# Fitting a Nanobody to a DUF4367 Protein

A surface that mixes hydrophobic and charged side chains poses a double problem. A binder must cover the nonpolar groups closely, yet leave each charge either in water or beside a suitable partner. The site considered here, on a DUF4367 domain-containing protein from Bacillota, is such a surface, and the binder is a 114-residue nanobody.

Target sequence: MGTYVEKPSLKVDWEQYADHATNDSMVKRGINQEMVDSYVANGKALSQGNGKYAFVSRDGVAVVTSNGKLVTTWSSANFDANMLEIVDKLFGKGK

Starting nanobody: QVQLVESGGGLVQAGGSLRLSCAASGSIYDALKLGWYRQAPGKQRELVAAINFIDFITYADSVKGRFTLSRDNAKNTVYLQMNSLKPEDTAVYYCNVKDLDDYWGQGTQVTVSS

All structures and binding outcomes here are computed predictions, not laboratory measurements. Residues are numbered sequentially along each chain, without an antibody numbering scheme.

The target's strands present Gln48, Lys52, Val61, Val71, Thr72 and Trp74, while its helices supply Lys28, Arg29, Asn82, Met83 and Ile86. The nanobody meets them mainly through its binding loops, CDR1, CDR2 and CDR3. Each round mutates the working design, the best sequence so far, and is judged against it.

## Round 1: Ile54Leu/Leu100Asp

The nanobody with Ile54Leu/Leu100Asp is a weaker predicted binder and is set aside. In CDR2, Leu54 keeps the target's Met83 but loses Ala54. In CDR3, Asp100 gives up the target's Trp74 and forms a salt bridge with Arg29, while the binder's Asp30 loses its bonds to both. The aspartates may compete for the arginine, although neither mutation is tested alone.

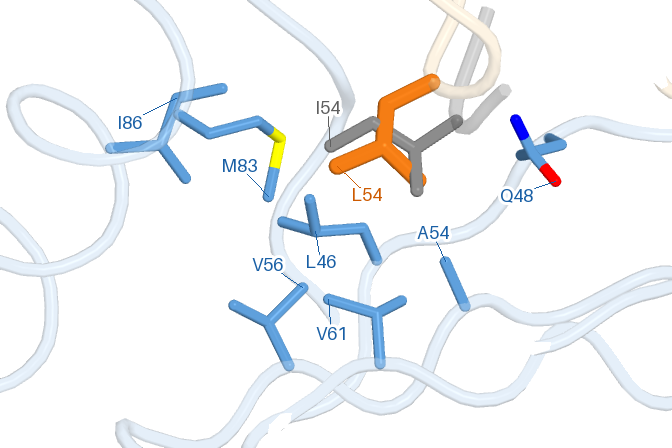
Ile54Leu near target Ala54 and Met83, with the old side chain gray, the new one orange and target residues blue. In every panel, a dashed line is a polar contact in that particular model; some don't hold up in repeat predictions, and the text doesn't count them.

## Round 2: Leu32Glu

Leu32Glu seems not to matter for predicted binding and is not kept. This CDR1 residue still lies against the target's Trp74 but no longer reaches Asn78, suggesting that the latter contact is dispensable.

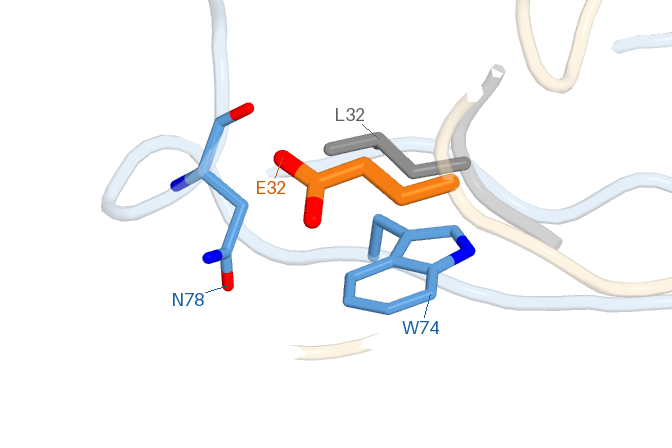
Leu32Glu beside target Trp74 and Asn78.

## Round 3: Phe53Trp

Once Phe53Trp is in the sequence, predicted affinity is far lower, so phenylalanine stays. From CDR2, Phe53 nestles among the target's Val61, Thr72, Trp74 and Met83. The larger indole may not fit there, but the mutant cannot be placed reliably on the target, so crowding remains an inference.

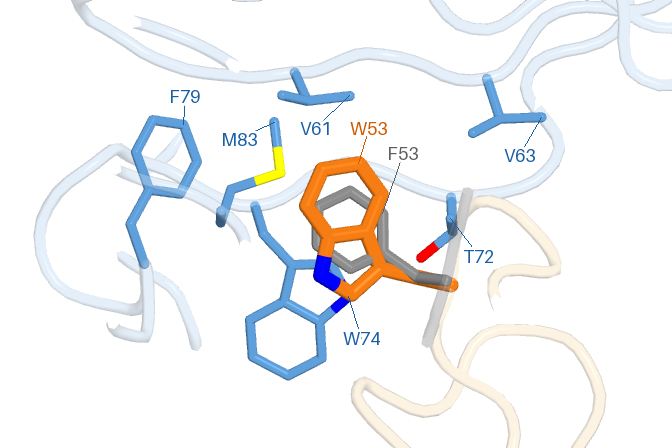
Phe53Trp among target Val61, Thr72, Trp74 and Met83.

## Round 4: Tyr29Phe/Phe53Ile

In the Tyr29Phe/Phe53Ile mutant, modelled binding is preserved, and the working design stands. In CDR1, Phe29 loses the tyrosine's contact with the target's Val71. Ile53 keeps target Val61 and Trp74, loses Thr72 and Met83, and gains a backbone hydrogen bond with Gln48. New contacts from the binder's Ile54 to target Met1, Gly2 and Leu46 may help offset the losses.

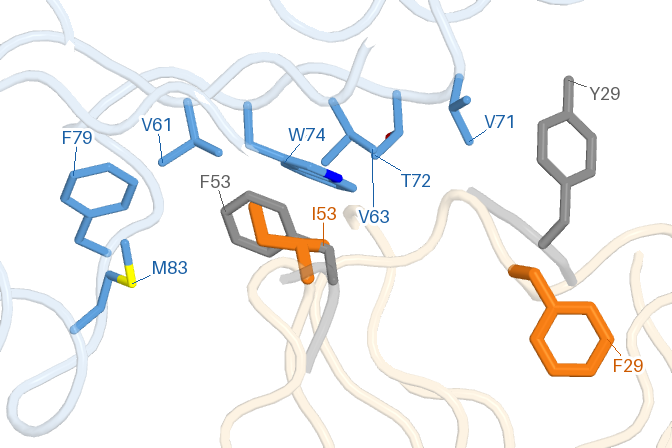
Tyr29Phe/Phe53Ile with target Val61, Val71, Trp74 and Met83.

## Round 5: Phe53Trp/Ile54Val

The nanobody with Phe53Trp/Ile54Val is a far weaker predicted binder and is discarded. Both original residues touch the target's Met83, but the mutant yields no trustworthy arrangement to compare. Tryptophan alone causes a large loss in round 3, and shrinking its neighbour apparently does not rescue it.

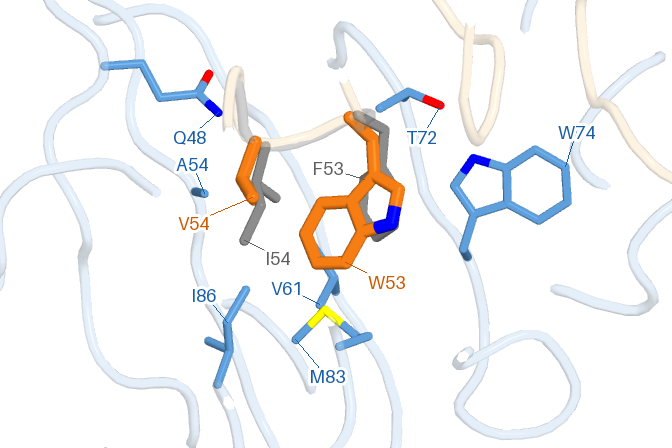
Phe53Trp/Ile54Val with target Ala54, Val61, Trp74 and Met83.

## Round 6: Leu100Ile

Leu100Ile appears to make no difference to computed binding, and leucine remains. Both isomers rest against the target's Lys28, Arg29 and Trp74. Either shape presumably suits the indole ring and the hydrocarbon stems of the basic side chains.

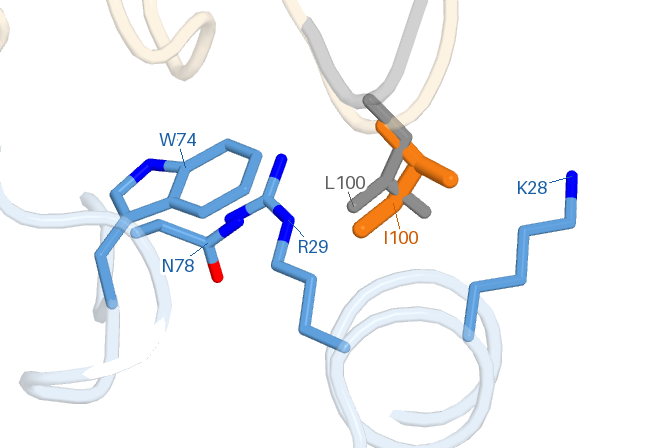
Leu100Ile beside target Lys28, Arg29 and Trp74.

## Round 7: Leu32Ser/Leu100Asn

With Leu32Ser/Leu100Asn in place, expected affinity is much lower, and the pair is dropped. Ser32 keeps the target's Trp74 but loses Asn78, while Asn100 keeps Lys28 but loses Arg29 and Trp74. Because losing Asn78 is tolerated in round 2, reduced packing at position 100 is the likelier cause, though serine may contribute.

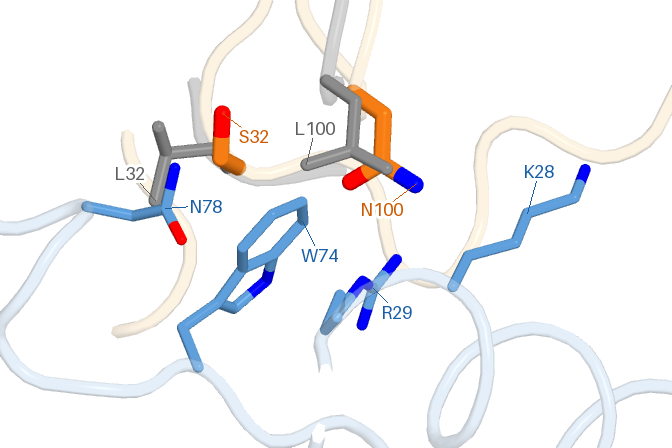
Leu32Ser/Leu100Asn with target Lys28, Arg29, Trp74 and Asn78.

## Round 8: Lys33Arg/Leu100Asp

The Lys33Arg/Leu100Asp mutant shows diminished predicted binding and is not retained. In CDR1, Arg33 maintains lysine's salt bridge to the target's Asp80. Asp100 again leaves target Trp74 and pairs with Arg29, and the binder's Asp30 again loses its bonds to both. The repetition suggests that a new salt bridge can cost more in displaced interactions than it supplies.

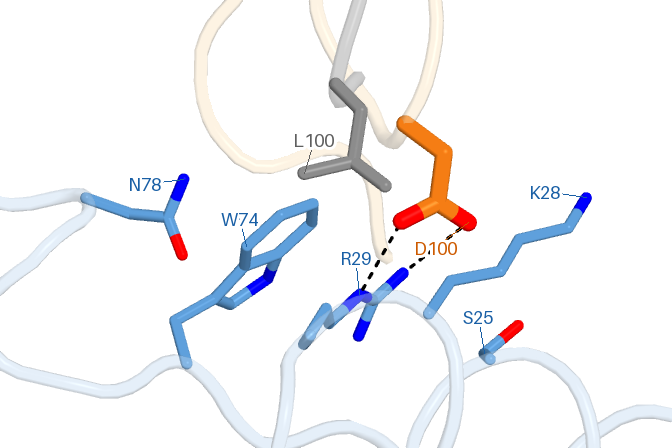
Leu100Asp near target Lys28, Arg29 and Trp74.

## Round 9: Leu34Val/Asp55Glu

The nanobody with Leu34Val/Asp55Glu is predicted to bind comparably to the working design, which stays. Neither residue at CDR1 position 34 touches the target consistently. In CDR2, Asp55 only grazes the target's Gln48 and Lys52, whereas the longer glutamate lies against the former and forms a salt bridge with the latter. These contacts do not explain the absence of a gain.

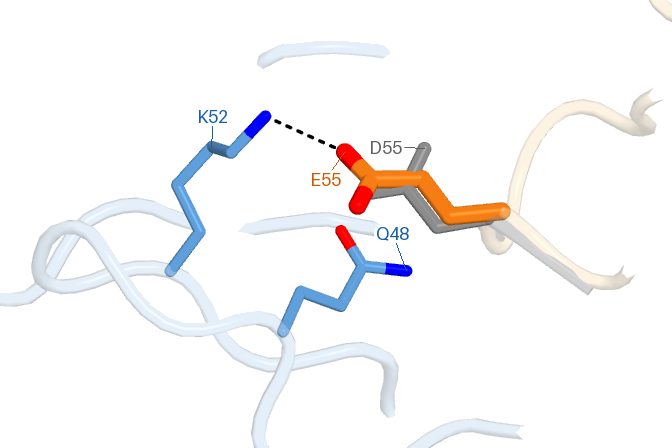
Asp55Glu beside target Gln48 and Lys52.

## Round 10: Phe53Tyr/Asp55Glu

Phe53Tyr/Asp55Glu seems to help predicted binding, and both mutations enter the working design. Tyr53 keeps an aromatic ring against the target's Val61, Trp74 and Met83 but leaves Thr72. Glu55 again reaches target Gln48 and Lys52, while the binder's Lys33 loses its bridge to Asp80. Comparison with round 9 hints that tyrosine matters, but Leu34Val could be masking a benefit from glutamate there.

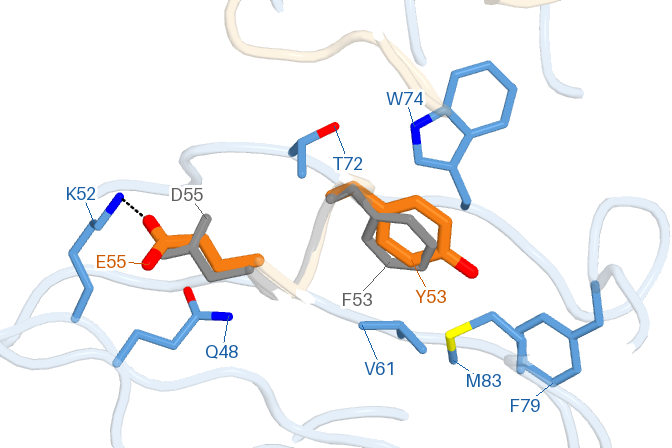
Phe53Tyr/Asp55Glu with target Gln48, Lys52, Val61, Trp74 and Met83.

## Round 11: Leu32Asn/Ile54Val

Once Leu32Asn/Ile54Val is introduced, computed affinity is higher, and the pair is carried forward. Asn32 keeps the target's Trp74 and releases Asn78. Val54 keeps target Met83, gives up Gln48, Ala54 and Ile86, and hydrogen-bonds to Gly2, backbone to backbone.

Elsewhere in the binder, Tyr53 gains a backbone hydrogen bond with target Gln48, Lys33 recovers its salt bridge, and Glu55 loses its own. The smaller valine may let CDR2 settle differently, but the credit belongs to the pair.

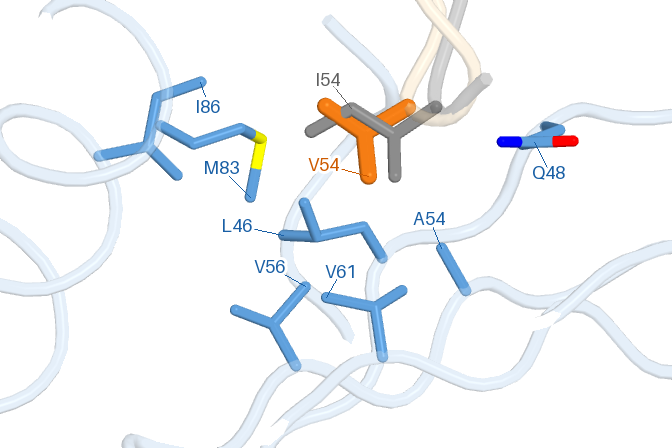
Ile54Val among target Gln48, Ala54, Met83 and Ile86.

## Round 12: Ala31Trp/Asp99Ile

In the Ala31Trp/Asp99Ile mutant, predicted binding is maintained, and neither mutation is adopted. In CDR1, Trp31 makes a backbone hydrogen bond with the target's Trp74, which alanine hardly reaches. In CDR3, Ile99 trades a salt bridge with target Arg29 for packing against Trp74. The binder's Asp30 and Lys33 also lose polar contacts, so gains and losses plausibly cancel.

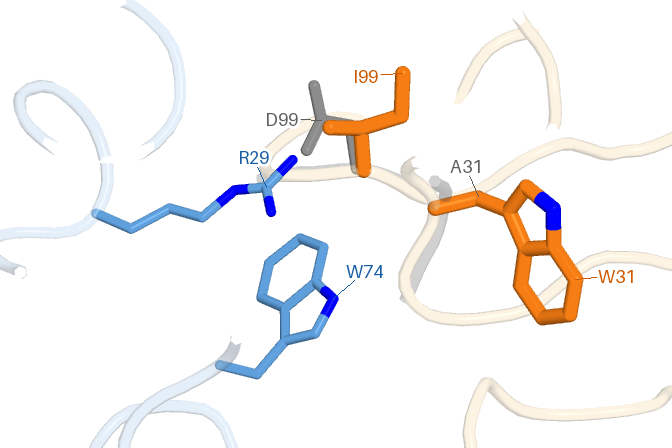
Ala31Trp/Asp99Ile beside target Arg29 and Trp74.

## Round 13: Asn32Thr/Phe56Lys

The nanobody with Asn32Thr/Phe56Lys is a much weaker predicted binder and is rejected. Beforehand, Asn32 touches the target's Trp74, and Phe56 in CDR2 covers target Met1, Asn82 and Ile86. Afterward, no dependable complex emerges. Placing a charge on that largely nonpolar patch is a plausible cause, although threonine cannot be ruled out.

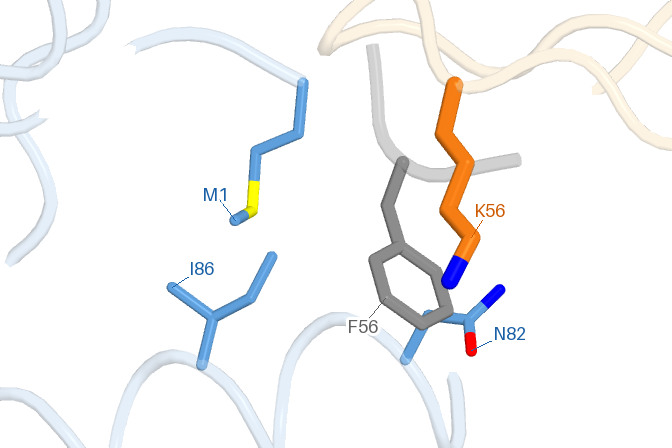
Phe56Lys near target Met1, Asn82 and Ile86.

## Round 14: Tyr53Thr/Phe56Tyr

Tyr53Thr/Phe56Tyr seems to hurt modelled binding, so the working design is unchanged. Tyr56 retains phenylalanine's partners. Thr53 keeps the backbone hydrogen bond with the target's Gln48 but loses Val61, Trp74 and Met83, suggesting that it is too small and polar to replace the ring.

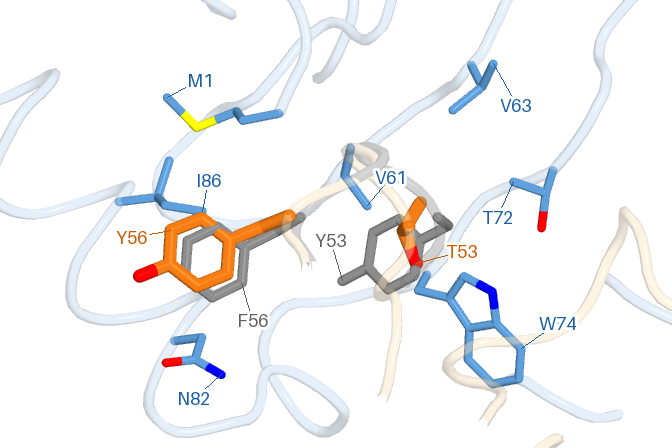
Tyr53Thr/Phe56Tyr with target Met1, Val61, Trp74, Asn82 and Ile86.

## Round 15: Tyr29Glu

With Tyr29Glu in the sequence, predicted affinity is higher, and the mutation joins the working design. Glu29 preserves packing against the target's Val71 and adds a salt bridge to Lys52, although the binder's Lys33 loses its bridge to Asp80. Glutamate probably serves both neighbours, offering methylene groups to the valine and a carboxylate to the lysine.

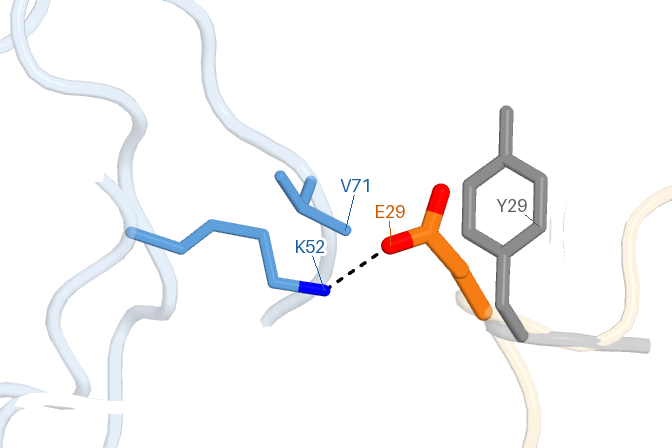
Tyr29Glu beside target Lys52 and Val71.

## Round 16: Glu29Arg/Asp99Ser

The Glu29Arg/Asp99Ser mutant has diminished computed binding and is not kept. The binder's new Arg29 loses the bridge to target Lys52 and only brushes Val71 and Thr72. Position 99 makes little contact before or after, so charge reversal near the lysine is the likelier cause, despite the return of the binder's Lys33 salt bridge.

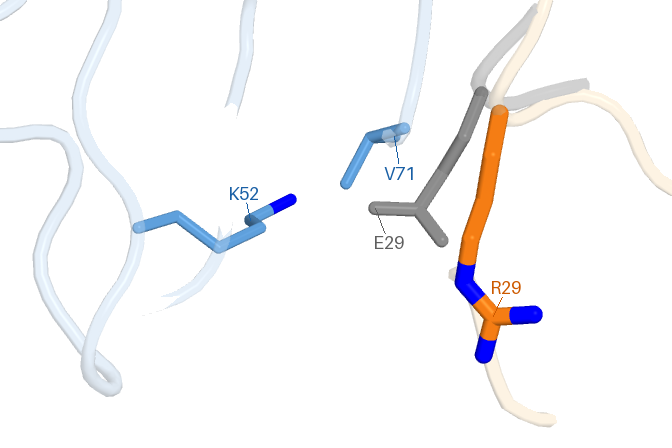
Glu29Arg beside target Lys52 and Val71.

## What the target asks of a binder

The best design is the one from round 15. It carries Tyr29Glu/Leu32Asn/Phe53Tyr/Ile54Val/Asp55Glu and is predicted to bind far better than the starting nanobody, with a confidently modelled interface.

Final nanobody: QVQLVESGGGLVQAGGSLRLSCAASGSIEDANKLGWYRQAPGKQRELVAAINYVEFITYADSVKGRFTLSRDNAKNTVYLQMNSLKPEDTAVYYCNVKDLDDYWGQGTQVTVSS

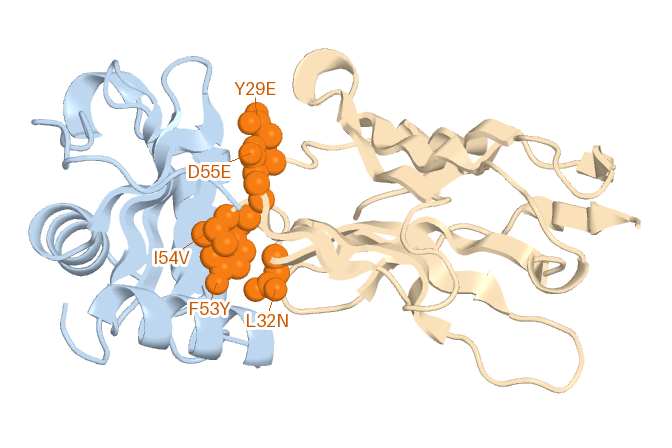
The whole final complex, with the target pale blue, the binder pale orange and side chains that differ from the start as orange spheres.

The predictions favor well-sized nonpolar contacts at binder positions 53, 56 and 100. Position 53 suits a single aromatic ring, tyrosine in the best design, against target Val61, Trp74 and Met83, although isoleucine is tolerated in one pairing. Phenylalanine at 56 covers target Met1 and Ile86, and leucine or isoleucine at 100 covers Lys28, Arg29 and Trp74. Valine at 54 and asparagine at 32 are favored together.

Around these contacts, the favored design places acids selectively. The binder's Glu29 pairs with target Lys52, Asp30 bonds to target Ser25, Arg29 and Thr72, and Glu55 lies against target Gln48. The binder's Thr58 adds a hydrogen bond to target Asn82, while the Lys33 salt bridge appears optional.

The predictions argue most directly against tryptophan at binder position 53. On the less certain evidence of paired mutations, they also disfavor threonine at 53, lysine at 56, arginine at 29, and aspartate or asparagine at 100.